Biochemist: The target is the protein component of bacterial ribonuclease P. Which surface does the 70-residue minibinder cover?

Target: MGRYSFEKKWKVRKRQHYQAIYQEGRRLHSRNFVIVLRENSEGTVRFGITVGKKVGNAVKRNRIKRLLREYFRLNRDAFRGSTDIVVIARKDISSLNYRDVSSELNAVLKGR

Starting binder: SLEEKLEKEFGNPEAFNIIKILFRILDVLASSSEDYVIDMVEEFFKLFGLNPKKYKKKIRKVVKAMLKMQ

Computed backbone of the complex, before any changes:
Amino acid sequence: MGRYSFEKKWKVRKRQHYQAIYQEGRRLHSRNFVIVLRENSEGTVRFGITVGKKVGNAVKRNRIKRLLREYFRLNRDAFRGSTDIVVIARKDISSLNYRDVSSELNAVLKGR
Amino acid sequence: SLEEKLEKEFGNPEAFNIIKILFRILDVLASSSEDYVIDMVEEFFKLFGLNPKKYKKKIRKVVKAMLKMQ
Repeated sequence: MGRYSFEKKWKVRKRQHYQAIYQEGRRLHSRNFVIVLRENSEGTVRFGITVGKKVGNAVKRNRIKRLLREYFRLNRDAFRGSTDIVVIARKDISSLNYRDVSSELNAVLKGR
Repeated sequence: SLEEKLEKEFGNPEAFNIIKILFRILDVLASSSEDYVIDMVEEFFKLFGLNPKKYKKKIRKVVKAMLKMQ
């Protein structure tokens, strides 16, 4: 697996940023994810991923995280600058490949 | 109210607020089992810099009560 393919500046890292996103952010839903969006004033897009232990075994969870990181890496320039995006995997998440993730998130995040 | 009683018994308002935020975000009526919600609370605690092991029994009690309210 590629090390550091996802730059630190593209991650939501600070506790107060997570708090603001979750408290104030706009919630969107898809079949497999809950997505929370909040504009920031940092001049960049930042991405966070949450996959709880009850989603599946370590292999499944790591695969979901990898697919989401790849989606963000390939699509970060398509988002409005200065946006925080947190993706939360639902419990009943289905078996997904990259095309499934991309199609689902594009419909929610890039709709219209 | 029950929420106010749960917050008081929990003893840490910032930690309790994390649970409230999660319930709003996940729309727990659509989302599920007590065990999944507890797991997500623990993940949120880690993200917010709190040790979920210190709150394990309290988390379970609050989640159970809040799911019953839904």

Structural biologist: A largely basic one, spanning the target's helix from Arg15 to Gln23, neighbouring strands, and the regions around Lys54 and Arg90. All structures and binding effects here come from computation, not measurement.

Biochemist: The first mutant combines p.Ser32Tyr and p.Leu47Gln. The binder's Ser32 has no steady contact, and Leu47 rests on target Tyr18. Would the pair be worth keeping?

Structural biologist: Yes, predicted binding improves, making this the working design. Tyr32 packs against and hydrogen-bonds to target Arg90. Gln47 keeps the Tyr18 contact and adds hydrogen bonds to target Tyr22 and Thr50. Either substitution could be responsible.

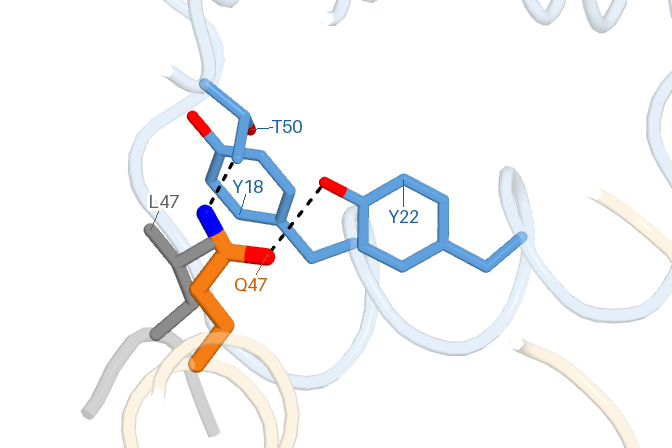
p.Leu47Gln beside target Tyr18, Tyr22 and Thr50, with the old side chain gray, the new one orange and target residues blue. Only one of the repeated predictions is pictured each time, with dashes for its possible hydrogen bonds; a bond that most other predictions lack is treated as absent in the text.

Biochemist: The binder's loop residue Leu29 has no lasting target contact. What happens to affinity with p.Leu29Lys?

Structural biologist: Predicted affinity rises, so Lys29 stays. It has no steady partner either. Binder Leu26 now reaches target Val34 and Ile88, so the effect may be indirect.

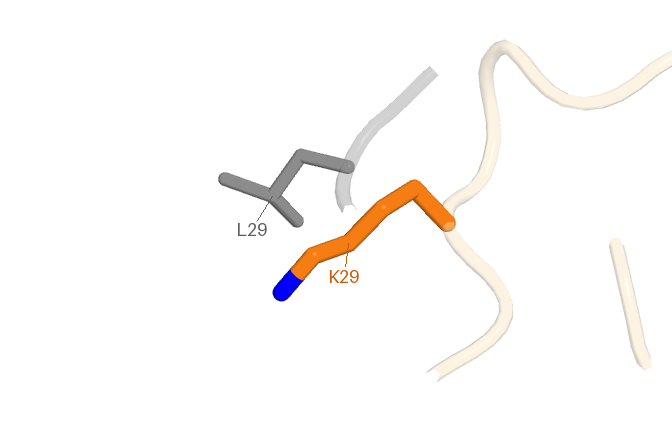
p.Leu29Lys, with no target residue near enough to draw.

Biochemist: Binder Arg24 hydrogen-bonds to the target backbone at Tyr22 and Gln23, while Asp35 touches target Lys54. Your verdict on p.Arg24Asp with p.Asp35Trp?

Structural biologist: Looser, by prediction, so both are dropped. Asp24 forms a salt bridge with target Arg27, and Trp35 lies against Lys54. However, those backbone bonds and binder Leu26's packing disappear, perhaps outweighing the new charge pair.

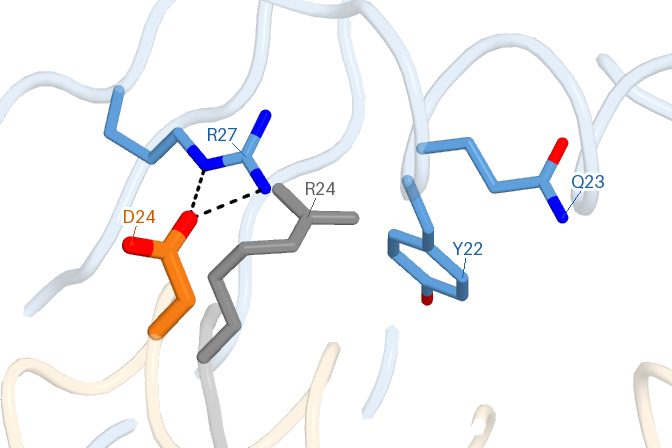
p.Arg24Asp near target Tyr22, Gln23 and Arg27.

Biochemist: Binder Gln47 touches target Tyr18 and hydrogen-bonds to Tyr22 and Thr50. Is binding lower or higher after p.Gln47Arg?

Structural biologist: Lower in the model, so Gln47 remains. Arginine contacts both tyrosines but makes neither hydrogen bond. A neutral amide, able to donate and accept, probably suits those hydroxyls better.

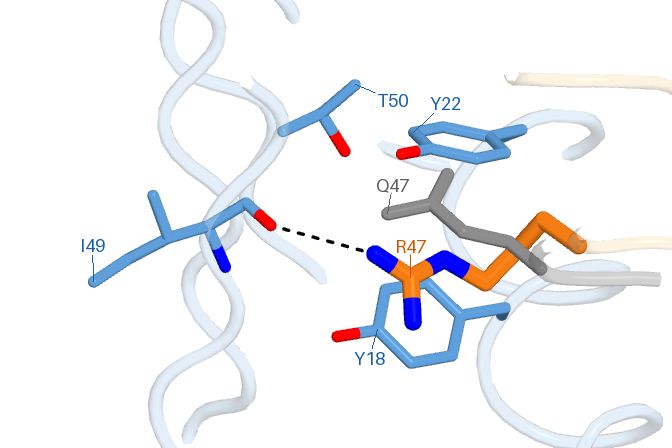
p.Gln47Arg among target Tyr18, Tyr22, Ile49 and Thr50.

Biochemist: Binder Glu14 pairs with target Arg15, and Tyr36 leans on target Lys54 and Arg90. Does p.Glu14Asp with p.Tyr36Leu favour binding or disfavour it?

Structural biologist: The prediction disfavours it, and neither is kept. Asp14 loses the salt bridge, and Leu36 only grazes the tyrosine's partners. Both shorter side chains seem to lack reach, though their effects can't be separated.

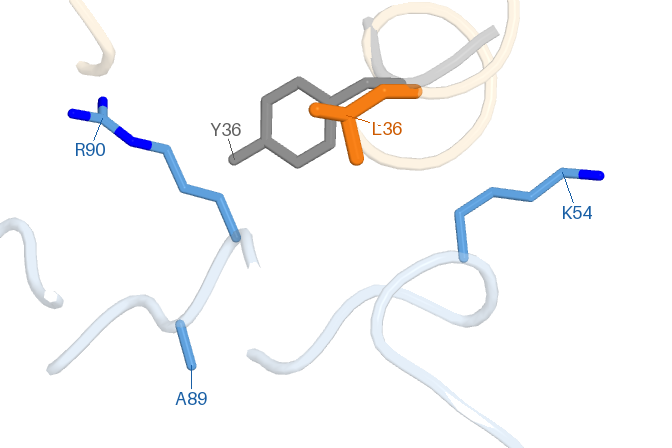
p.Tyr36Leu near target Lys54, Ala89 and Arg90.

Biochemist: Binder Ile25 sits against target Tyr22 and Val36, and Glu43 against target Gly52. Would p.Ile25Tyr with p.Glu43Arg be worth adopting?

Structural biologist: No, predicted binding declines sharply. The mutant can't be placed reliably on the target, so its contacts are unknown. Crowding by the tyrosine or repulsion of the arginine by this basic surface could contribute.

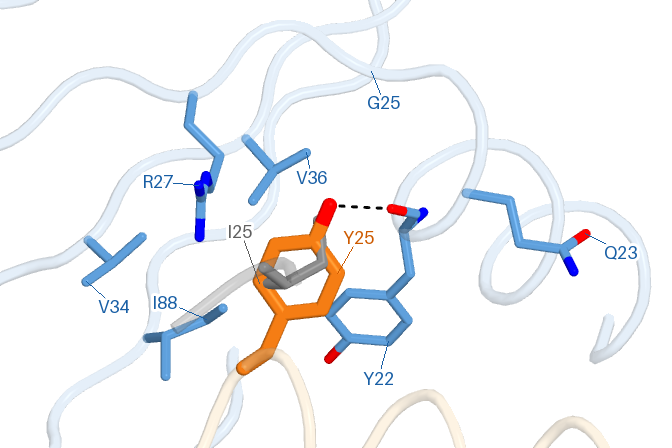
p.Ile25Tyr among target residues including Tyr22, Arg27, Val36 and Ile88.

Biochemist: In the working design, Tyr32 just brushes target Arg90. How does affinity respond to p.Tyr32Lys?

Structural biologist: Computed affinity falls steeply, so tyrosine stays. Lys32 finds no steady partner, and binder Tyr36 loses its contact with Arg90. A positive charge near that arginine is plausibly unwelcome.

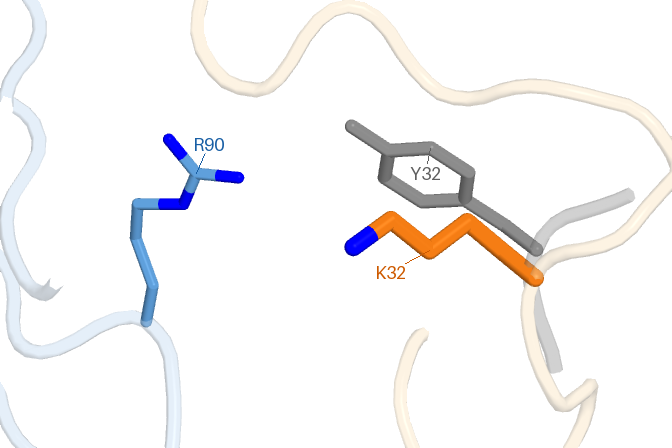
p.Tyr32Lys near target Arg90.

Biochemist: Binder Phe44 nestles against target Tyr22 and Ile88. Tighter, looser or the same with p.Phe44Tyr?

Structural biologist: Much looser, as modelled, and it is discarded. No trustworthy bound arrangement emerges. My inference is that this hydrophobic site has no room or partner for the added hydroxyl.

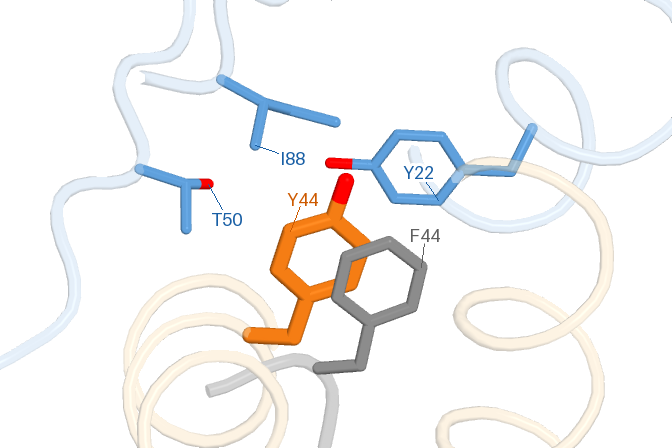
p.Phe44Tyr beside target Tyr22, Thr50 and Ile88.

Biochemist: Back to binder Ile25, on target Tyr22 and Val36. Does p.Ile25Val leave binding lower or higher?

Structural biologist: Higher, by prediction, and Val25 joins the working design. It holds on to Tyr22 and trades Val36 for target Arg27, which binder Arg24 now also packs against. A smaller hydrophobic residue may let this helix settle better, consistent with the earlier tyrosine mutant.

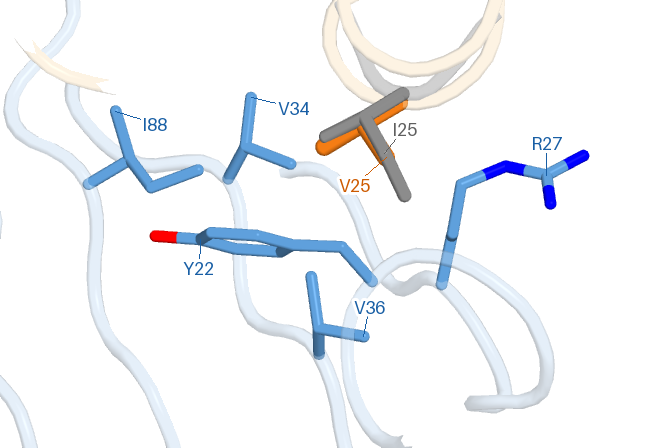
p.Ile25Val near target Tyr22, Arg27, Val34, Val36 and Ile88.

Biochemist: Binder Ile21 covers target Tyr22 and Gln23, while Met40 skims target Thr50, Gly52 and Ile88. Is binding favoured by p.Ile21Gln with p.Met40Ile?

Structural biologist: It is disfavoured in the prediction, so neither carries forward. Ile40 packs against Ile88, but Gln21 retains only Tyr22. Lost hydrophobic cover may matter, though this pair alone can't assign blame.

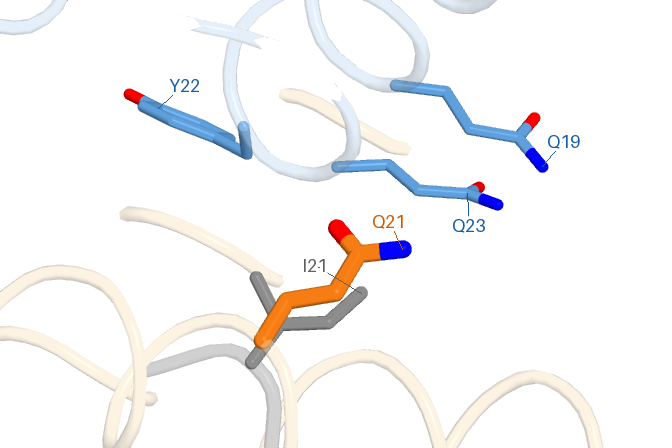
p.Ile21Gln beside target Gln19, Tyr22 and Gln23.

Biochemist: Would p.Met40Ile alone be worth keeping, given methionine's light contacts with those three target residues?

Structural biologist: No, modelled binding declines. Ile40 touches the same three just as lightly, and binder Leu26 loses target Val34. Flexible methionine may fit better than a branched residue, but the contacts don't clearly explain it.

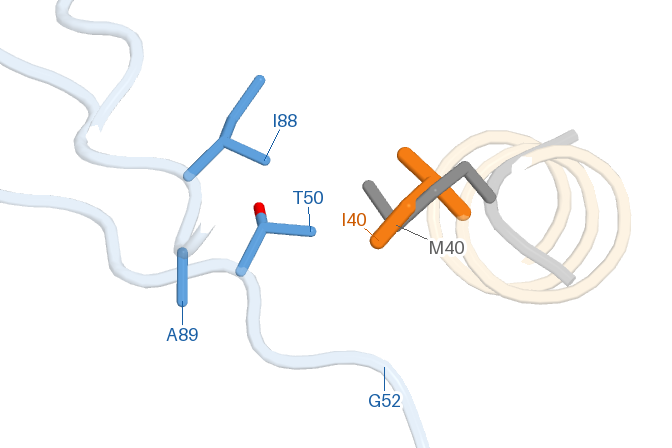
p.Met40Ile near target Thr50, Gly52, Ile88 and Ala89.

Biochemist: Binder Glu14 now lacks a steady partner, and Glu43 grazes the target from Thr50 to Lys53. What does p.Glu14Gln with p.Glu43Lys do to affinity?

Structural biologist: Predicted affinity drops greatly, and both are rejected. Gln14 remains unpartnered. Lys43 touches target Gly52 and hydrogen-bonds to the Val51 backbone, but binder Tyr36 loses its backbone bond to target Ala89. Removing two acids and adding a base probably suits this positive surface poorly. Both mutants with a base at 43 fare badly, although neither isolates it.

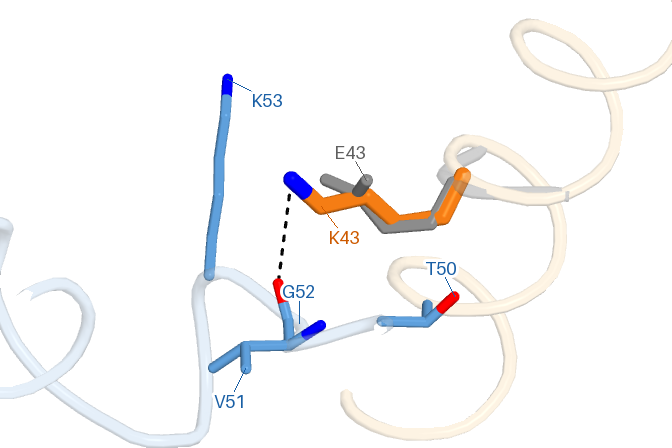
p.Glu43Lys beside target Thr50, Val51, Gly52 and Lys53.

Biochemist: And your verdict on p.Ile21Gln alone, replacing the isoleucine over target Tyr22 and Gln23?

Structural biologist: Looser, the model says, so Ile21 stays. This time glutamine keeps only Gln23. In both mutants it covers just one of isoleucine's two partners, suggesting that a hydrophobic side chain fits better.

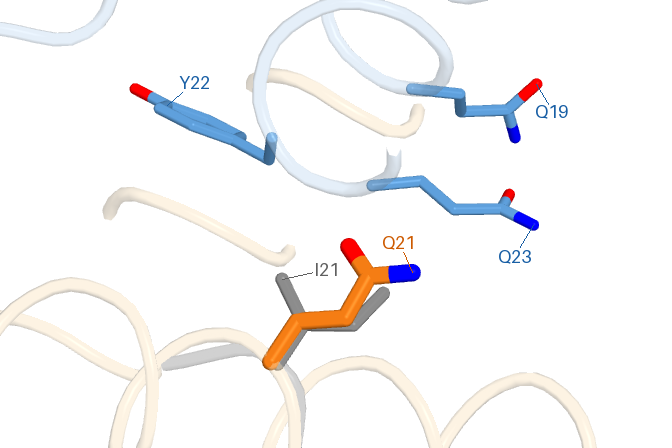
p.Ile21Gln alone, near target Gln19, Tyr22 and Gln23.

Biochemist: Binder Tyr36 lies along target Lys54 and hydrogen-bonds to the Ala89 backbone. Is binding lower or higher with p.Tyr36Glu?

Structural biologist: Lower, as computed, so it is set aside. Glu36 forms a salt bridge with target Arg90 but gives up both of tyrosine's contacts. As the leucine mutant hints, the ring's reach and breadth seem valuable.

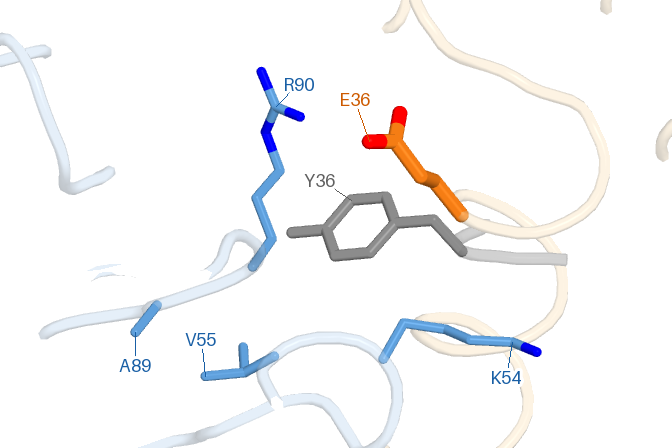
p.Tyr36Glu near target Lys54, Val55, Ala89 and Arg90.

Biochemist: Binder Asp27 lightly touches target His29, and Phe48 rests on target Gln19 and Tyr22. Does p.Asp27Gly with p.Phe48Met favour binding or disfavour it?

Structural biologist: The prediction favours it, and both enter the working design. Gly27 makes no steady contact, while Met48 keeps phenylalanine's two partners. Glycine might ease the loop, or methionine fit more comfortably, but the contacts don't account for the gain.

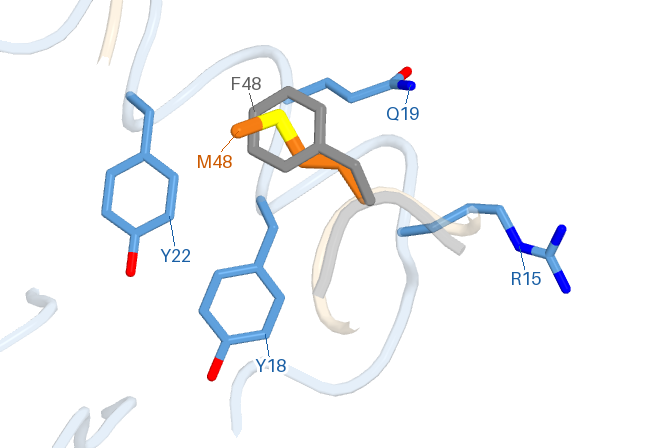
p.Phe48Met beside target Arg15, Tyr18, Gln19 and Tyr22.

Biochemist: In this background, binder Tyr36 packs against target Lys54 and Lys91. Would p.Tyr36Glu be worth adopting here?

Structural biologist: No, predicted binding declines again. Glu36 pairs with target Arg90, and binder Tyr32 gains a hydrogen bond there, but position 36 loses both lysines. The salt bridge apparently can't replace a ring lying against their long side chains.

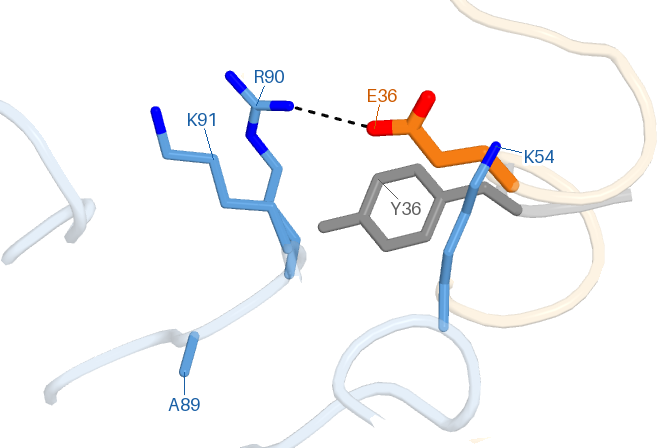
p.Tyr36Glu near target Lys54, Ala89, Arg90 and Lys91.

Biochemist: Which design comes out best overall?

Structural biologist: The one carrying p.Ile25Val, p.Asp27Gly, p.Leu29Lys, p.Ser32Tyr, p.Leu47Gln and p.Phe48Met. It is predicted to bind far better than the starting binder, with a confidently modelled interface.

Final binder: SLEEKLEKEFGNPEAFNIIKILFRVLGVKASYSEDYVIDMVEEFFKQMGLNPKKYKKKIRKVVKAMLKMQ

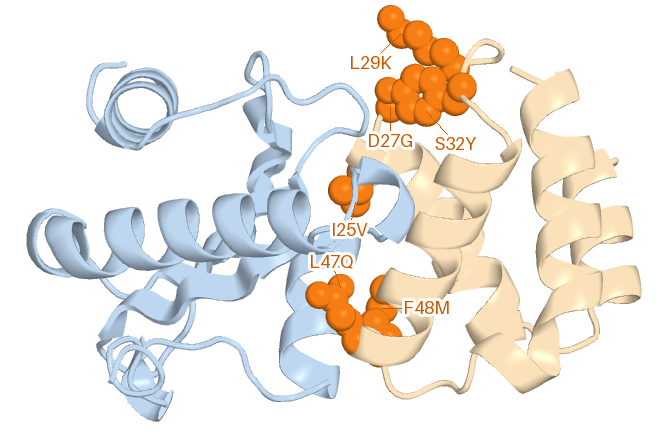
The final complex, with the target pale blue, the binder pale orange and side chains that differ from the start as orange spheres.

Biochemist: So what does this target want from a binder?

Structural biologist: The predictions favour a close hydrophobic fit around target Tyr22, supplied by binder Ile21, a compact Val25, Phe44 and Met48, with Leu26 and Phe44 also covering target Ile88. Polar anchors border this patch. Binder Gln47 hydrogen-bonds to target Tyr22 and Thr50, while Arg24 grips the target backbone at Tyr22 and Gln23. Asp39, never varied, does the same at target Lys53 and Lys54.

Towards the target's Lys54, Arg90 and Lys91, the predictions prefer tyrosines at binder positions 32 and 36, with methionine retained at 40. They argue against added polarity at 21 or 44, positive charge at 32 or 47, and trading Tyr36's packing for a salt bridge. Bulk at 25 and a base at 43 also look best avoided, though that evidence comes only from paired substitutions.